Researcher: The target is aspartate 1-decarboxylase, with this sequence: MKTFISGKIHRICVTEAELDYIGSVTIDAEIMAEANIEPYERVDVANVTNGERFTTYALPGKKGVFALNGGAARLGRPGDICIVMAYQLAESFPGAPALIIGENNEIVERLHYPLTEPRPIDGPGIDVTVQ

The starting design is an 84-residue minibinder: GESLEEQRRRVEQQINAYYNRNPYLSDLVSLSTADDVRRYLADPANGAGLSPAEREEIAQDFAVVRELQRRYRELMAAERAAAQ

Backbone model:
Amino acid sequence: MKTFISGKIHRICVTEAELDYIGSVTIDAEIMAEANIEPYERVDVANVTNGERFTTYALPGKKGVFALNGGAARLGRPGDICIVMAYQLAESFPGAPALIIGENNEIVERLHYPLTEPRPIDGPGIDVTVQ
Amino acid sequence: GESLEEQRRRVEQQINAYYNRNPYLSDLVSLSTADDVRRYLADPANGAGLSPAEREEIAQDFAVVRELQRRYRELMAAERAAAQ
């Protein structure tokens, strides 16, 4: 048995940070479900903006929400960009969804690991070869 | 000179520029050091389609981003202290 990714949410924007709540993150329920993340499931969060990384559990919330609750609220602020990852145990990698998040925390691309094509160096977004 | 808020925003812009230039950095957020990145990308499952030069550029950019993120956190702490 090895630990593999079971779901990934790329570049979701923090909408709320509330210190007075019980420690968790709250994620748009549709995003959570499509990323194969169930309520109370353990997630790792990487804050791309400030470099903080932490582990907590996820709760479903309203459309577009990504809230850092309790201790997590000390590790980011509204506007920060994060990556959320969940993990599973398996003997070999069974695959996993990965969601690319855009403006207003809407899903803009739905991927499934393993990818069938290598992503180029200039991938989705900014073309790095001309800059 | 430049206020703490202005310094923090400038560092944030630098971080964003690196992520825009090297989108692969978003796939490496669970790693800690440039050497971790080098080992990760040396595995054909992870680094296929990248030249050795591209892998090294990604590892070097990773290290720069980690330092910028450290600086960002320092500026955030200083801003919070000054606001009290």
């Amino acid at each position: 048995m090895k630990t593999f990714i079971s779901g990934k949410i790329h570049r979701i924007c923090v909408t709320e940070a509330e210190l007075d709540y019980i420690g968790s993150v709250t994620i748009d329920a549709e995003i959570m479900a499509e990323a194969n993340i169930e309520p109370y499931e353990r997630v790792d969060v990487a804050n791309v903006t400030n470099g903080e990384r932490f582990t907590t559990y996820a709760l479903p919330g309203k459309k577009g929400v990504f809230a850092l609750n309790g201790g997590a609220a000390r590790l980011g602020r509204p506007g920060d960009i994060c990556i959320v990852m969940a993990y599973q145990l398996a003997e070999s990698f069974p695959g996993a969804p990965a969601l690319i998040i855009g403006e207003n925390n809407e899903i803009v691309e739905r991927l499934h690991y393993p990818l069938t094509e290598p992503r180029p160096i200039d991938g989705p977004g900014i073309d790095v070869t001309v800059q | 000179g430049e206020s703490l808020e202005e310094q923090r925003r400038r560092v944030e812009q630098q971080i964003n520029a690196y992520y825009n230039r090297n989108p692969y950095l978003s796939d490496l957020v669970s790693l800690s050091t440039a050497d971790d990145v080098r080992r990760y990308l040396a595995d054909p499952a992870n680094g296929a389609g990248l030249s050795p030069a591209e892998r090294e550029e990604i590892a070097q950019d990773f290290a720069v981003v980690r330092e910028l993120q450290r600086r960002y956190r320092e500026l955030m702490a200083a801003e919070r202290a000054a606001a009290q």

How does it sit on the target?

Modeller: Every structure and binding outcome here is computed, and none is measured. The binder's helices 1 and 4 meet the target's loop from V48 to N50. From helix 4, Q69 and R73 hydrogen-bond to the backbone of target V48 and N50, respectively, while M76 rests against target R77. From helix 2, V29 packs against target A46, I83 and M85, and D27 forms a salt bridge with target K8.

Researcher: The first round makes the replacement N16H in the binder's helix 1. What happens?

Modeller: N16H is predicted to stabilize the complex. The asparagine has no lasting contact, whereas histidine hydrogen-bonds to target T49 and packs against target I81. Its ring offers both polar nitrogens and a flat face, which probably suits a hydroxyl and a hydrocarbon side chain lying close together. This becomes the best design so far.

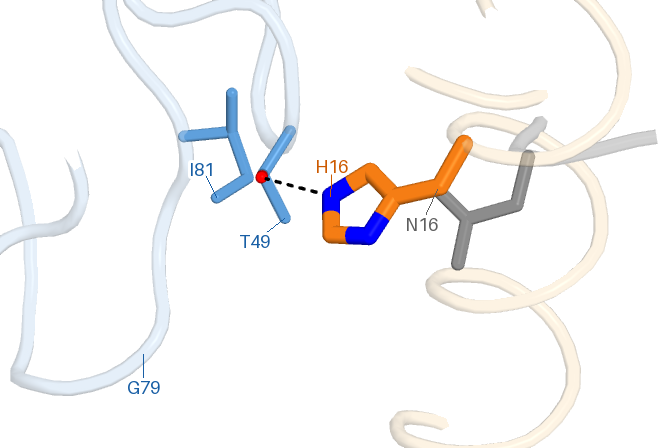
N16H beside target T49, G79 and I81, with the old side chain gray, the new one orange and target residues blue. Each close-up shows one of several predicted models, with close polar atoms joined by dashes; the discussion ignores those that don't recur across predictions.

Researcher: What about R8Y, in the same helix?

Modeller: Predicted stability is essentially unchanged. Tyrosine removes a positive charge near target R77, then hydrogen-bonds to that arginine and packs against it. However, binder R9 now brings its own charge near R77, and binder P23 loses contact with target I121, which may cancel the benefit. R8 stays.

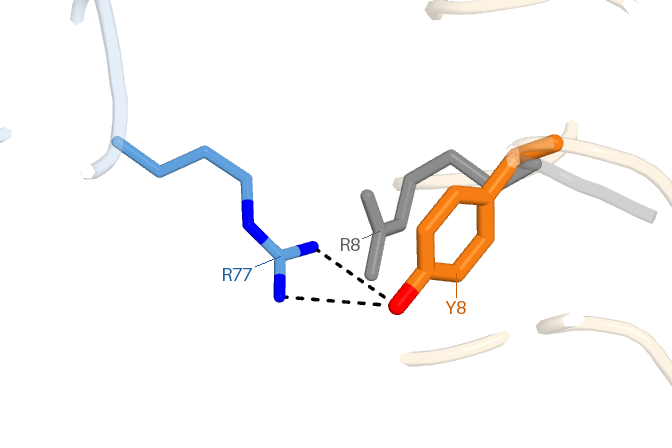
R8Y and target R77.

Researcher: And S30M, in the loop after helix 2?

Modeller: The replacement is predicted to stabilize the complex. Methionine keeps serine's backbone hydrogen bond to target R53 and adds packing against target D44, R53 and M85. A long, flexible side chain plausibly covers strand surface that serine cannot reach. Binder L31 and S32 also gain hydrogen bonds to R53, and the S26 backbone gains one to target K8, though some contacts elsewhere lapse. M30 is carried forward.

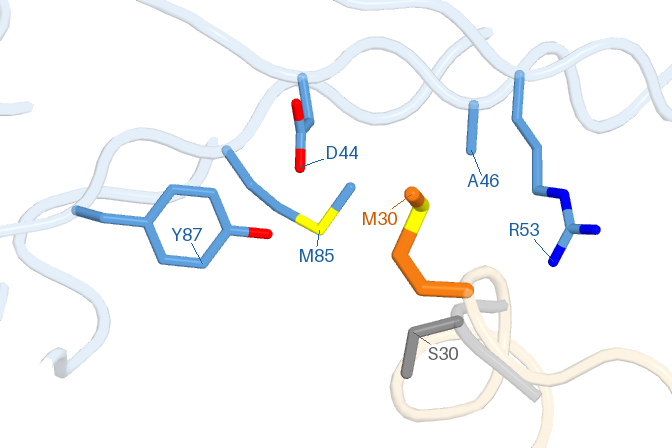
S30M among target D44, A46, R53, M85 and Y87.

Researcher: How does a round combining I15V in helix 1 with E54D and I58F in helix 4 fare?

Modeller: Together they are predicted to destabilize the complex. Valine still packs against target V48, as isoleucine does, but the shorter D54 and bulkier F58 both lose their predecessors' contact with target I121. That lost packing may be the cost, although no single replacement can be blamed. None is kept.

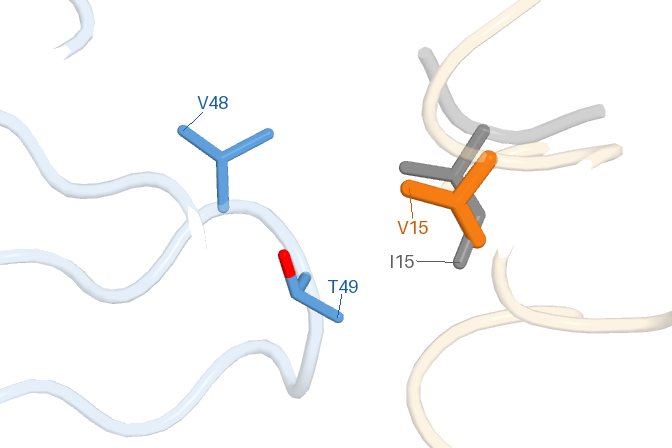
I15V near target V48 and T49.

Researcher: Suppose the binder takes I15Y, Y24E and R73Y.

Modeller: That set is predicted to destabilize the complex severely. In the best design so far, I15 packs against target V48, Y24 against target R119, and R73 hydrogen-bonds to the backbone of target N50. The variant has no reliable placement, so its contacts are unknown. Crowding at 15 or losing arginine's reach at 73 are possible causes, and the set is dropped.

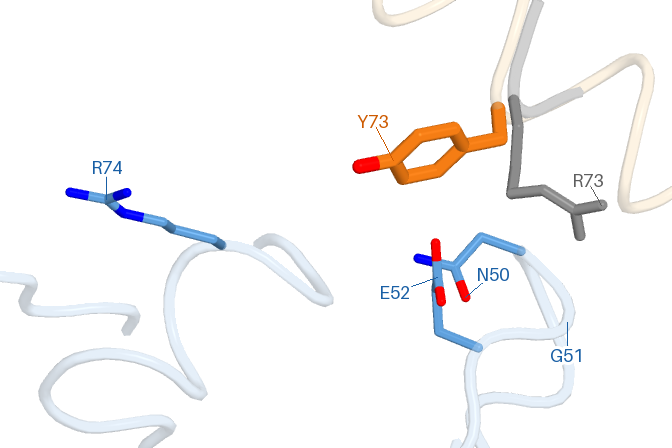
R73Y, with the variant laid onto the earlier design's pose, near target N50, G51, E52 and R74.

Researcher: What does M76K do in helix 4?

Modeller: A large destabilization of the complex is predicted. Lysine still packs against target R77, as methionine does, but it puts a positive charge beside another. Repulsion is the likely explanation, and binder S26 also loses its backbone hydrogen bond to target K8. The design keeps M76 for the next round.

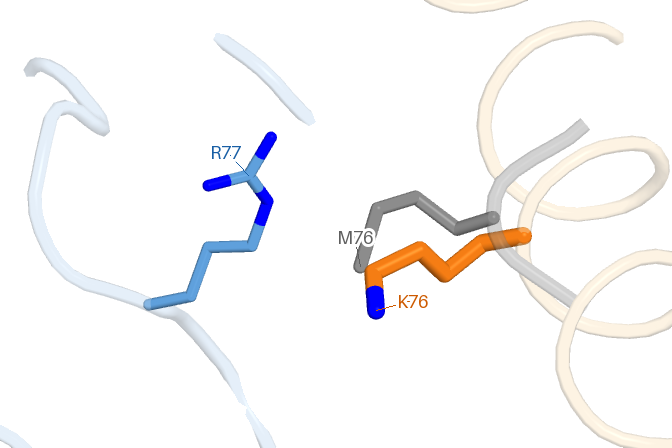
M76K beside target R77.

Researcher: How about V29A, in helix 2?

Modeller: The complex is predicted to be about as stable as before. Valine packs against target A46, I83 and M85, while alanine only grazes target A46, R53 and I83. The contacts don't explain why the loss costs so little, but valine's full bulk seems dispensable. With nothing gained, V29 remains.

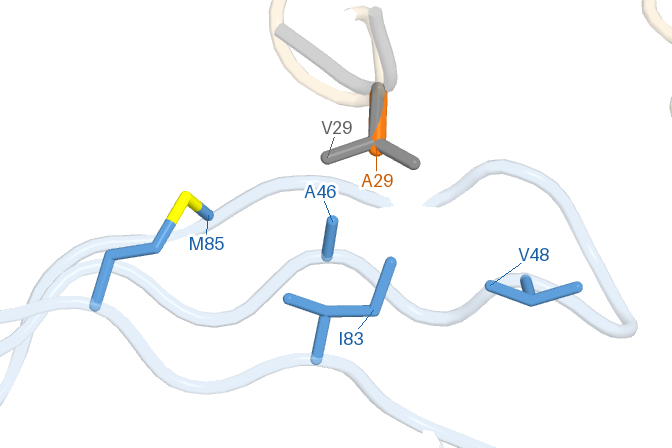
V29A facing target A46, V48, I83 and M85.

Researcher: What follows from Q69M, in helix 4?

Modeller: Q69M is predicted to destabilize the complex greatly. Glutamine hydrogen-bonds to the backbone of target V48 and packs against target N50 and G51; with methionine, no trustworthy binding position emerges. Methionine is similar in size but lacks the amide, so that hydrogen bond probably helps locate the binder on the loop. Q69 is retained.

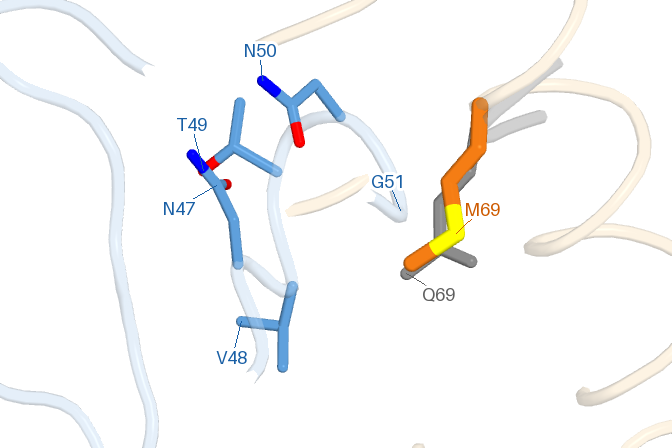
Q69M alongside target N47, V48, T49, N50 and G51.

Researcher: Take E12A, Y24F and R66Y together, in helices 1, 2 and 4.

Modeller: The combination is predicted to destabilize the complex. Alanine has only a trace of glutamate's packing against target T49, and F24 loses tyrosine's contact with target R119. Y66 removes a positive charge near target R53 but makes no lasting contact. Helix 1 gains packing around target G125 and I126, while binder S32 loses its hydrogen bond to R53. The losses apparently outweigh the gains, and all three are discarded.

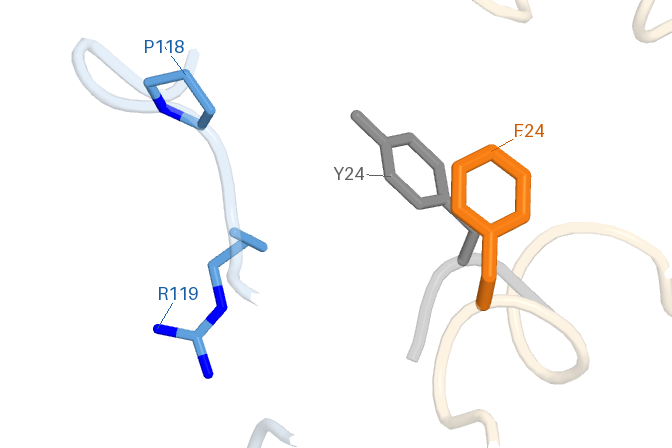
Y24F near target P118 and R119.

Researcher: And H16M with Y24D and Q69I?

Modeller: These are predicted to destabilize the complex sharply. They remove the side chains that hydrogen-bond to target T49 and the V48 backbone, along with the ring resting on target R119, and the variant cannot be placed with confidence. This fits the earlier result for a nonpolar residue at 69, though the other replacements may contribute. The best design so far stands.

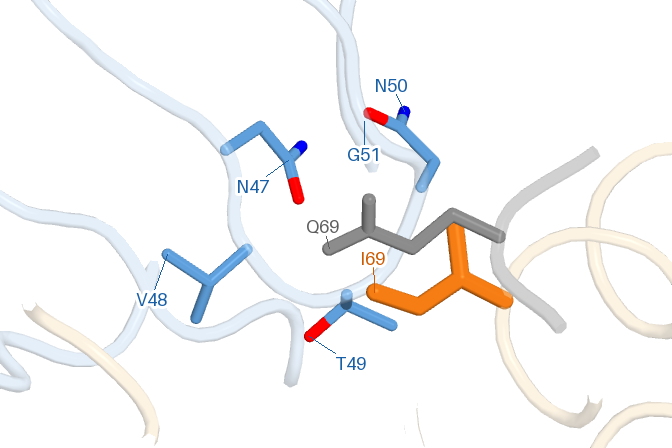
Q69I alongside target N47, V48, T49, N50 and G51.

Researcher: What is the result of Y24K, S32D and M76D?

Modeller: This trio is predicted to stabilize the complex. In the binder's loop, D32 turns serine's hydrogen bond with target R53 into a salt bridge. D76 exchanges methionine's packing for a salt bridge with target R77, which binder E79 now pairs with too. K24 gives up target R119 and just brushes target I121. Matching acids to the target's arginines is the likeliest benefit, and agrees with the lysine result at 76, but no replacement is tested alone. All three are carried forward.

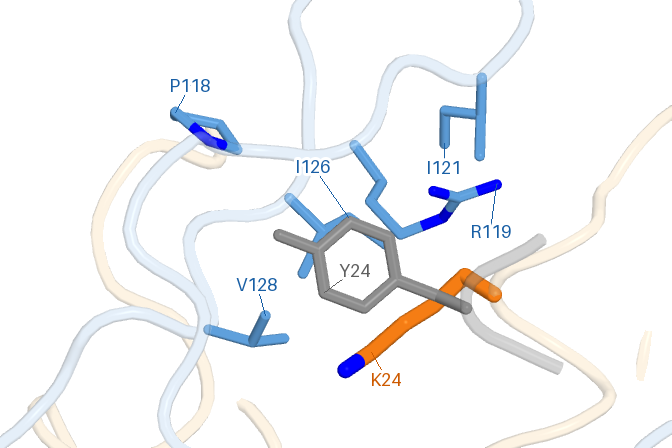
Y24K with target P118, R119, I121, I126 and V128.

Researcher: What about R9K, in helix 1?

Modeller: It is predicted to leave the complex's stability much the same. Neither side chain holds a contact with the target, and the charge is preserved. The binder shifts, bringing its E12 near the similarly charged target D80, with no evident net effect. R9 stays.

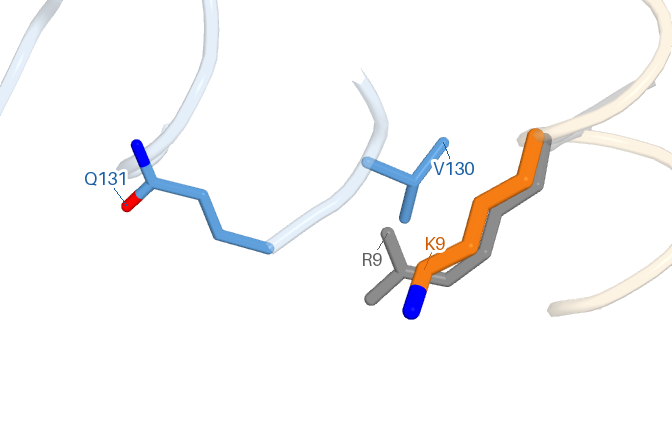
R9K with target V130 and Q131.

Researcher: And R39P, in helix 3?

Modeller: R39P is predicted to destabilize the complex. Neither residue has a lasting target contact, so the effect is presumably indirect: proline lacks the backbone hydrogen a helix uses and may distort the fold. The binder moves, gaining contacts with target V48 but losing packing against target T49, A46 and R53. The proline is not kept.

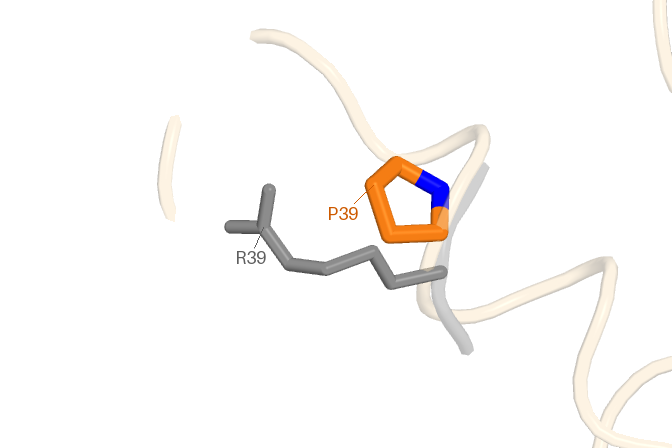
R39P, with the old binder laid onto the new pose and no target residue close enough to draw.

Researcher: How do R8N, the loop replacement A45P, and D76N do together?

Modeller: They are predicted to destabilize the complex. N8 keeps arginine's packing against target R77 without the like charge, and position 45 has no stable contact either way. N76 loses the salt bridge and scarcely reaches R77. The binder also shifts, losing contacts with target T49, R11 and K8. Neutralizing D76 is a plausible cause, but the other replacements could share the blame. The set is left out.

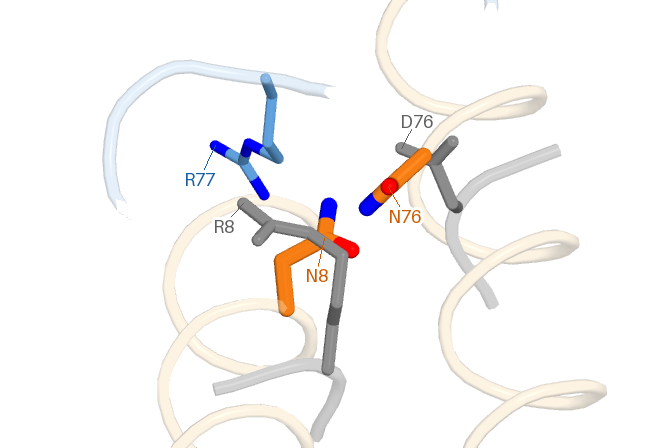
R8N and D76N around target R77.

Researcher: What happens with E12M, Y19F and R66Q?

Modeller: The prediction is that they stabilize the complex. M12 and F19 preserve packing against target T49 and V48, respectively, with less polar side chains that may be easier to bury. Q66 has no lasting contact but removes a positive charge near target R53. As the binder shifts, its R80 gains a hydrogen bond to the backbone of target G76, and its D27 loses the salt bridge with target K8. The credit belongs to the group, which joins the best design so far.

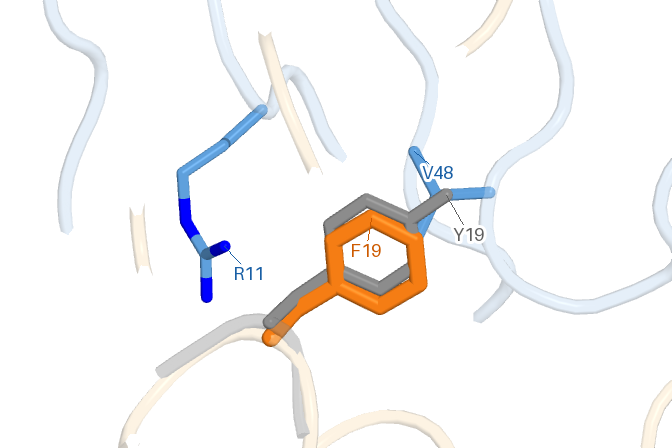
Y19F near target R11 and V48.

Researcher: And M12L with S26F in helix 2 and G49N in a loop?

Modeller: Predicted stability hardly moves. Leucine packs against target T49 as methionine does, and position 49 of the binder remains without a lasting contact. Where serine only skims the target, F26 packs against its H10, R11, V48 and I126. The contacts don't explain why that extra coverage brings no net gain. These replacements are not adopted.

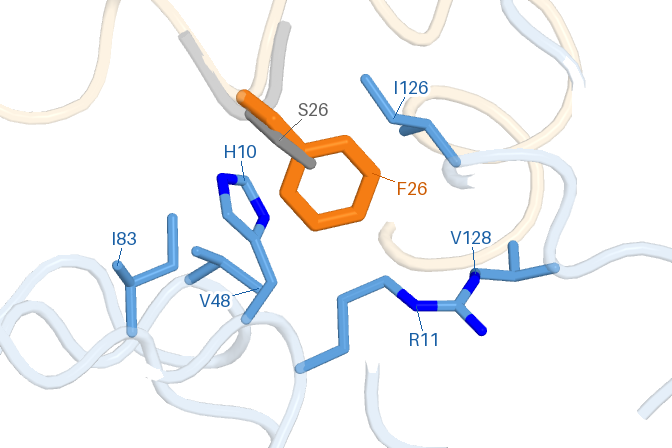
S26F among target H10, R11, V48, I83, I126 and V128.

Researcher: Which design is best overall?

Modeller: The one carrying E12M, N16H, Y19F, Y24K, S30M, S32D, R66Q and M76D. It is predicted to form a far more stable complex than the starting design, and its interface is modelled with confidence.

Its sequence is: GESLEEQRRRVMQQIHAYFNRNPKLSDLVMLDTADDVRRYLADPANGAGLSPAEREEIAQDFAVVQELQRRYRELDAAERAAAQ

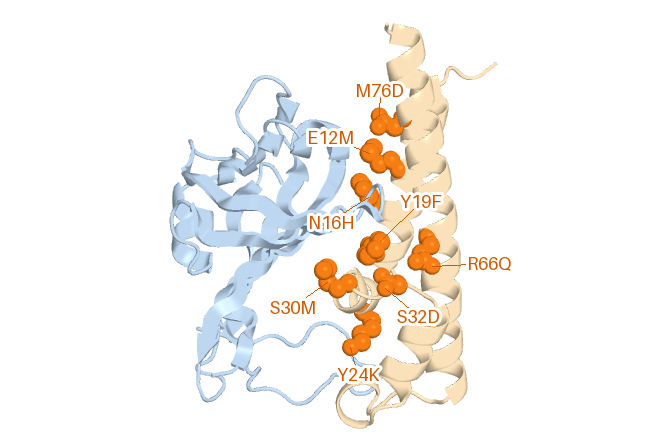
The whole final complex, with the target pale blue, the binder pale orange and side chains that differ from the start as orange spheres.

Researcher: So what does this target want from a binder?

Modeller: The predictions favor a close hold on the target's V48 to N50 loop. The clearest evidence from single replacements supports glutamine at binder position 69 to bond to that backbone, histidine at 16 to meet target T49 and I81, and methionine at 30 to cover the strands near target R53 and M85.

Grouped replacements give less certain support for acids at binder positions 32 and 76, opposite target R53 and R77, for nonpolar side chains at 12 and 19, and for a neutral residue at 66. Binder Y72 and R73 also contact the loop, though neither is tested alone, while positions 8, 9 and 29 tolerate the replacements tried singly.

The predictions argue against a positive charge at binder position 76, a nonpolar side chain at 69, and proline at 39 within helix 3.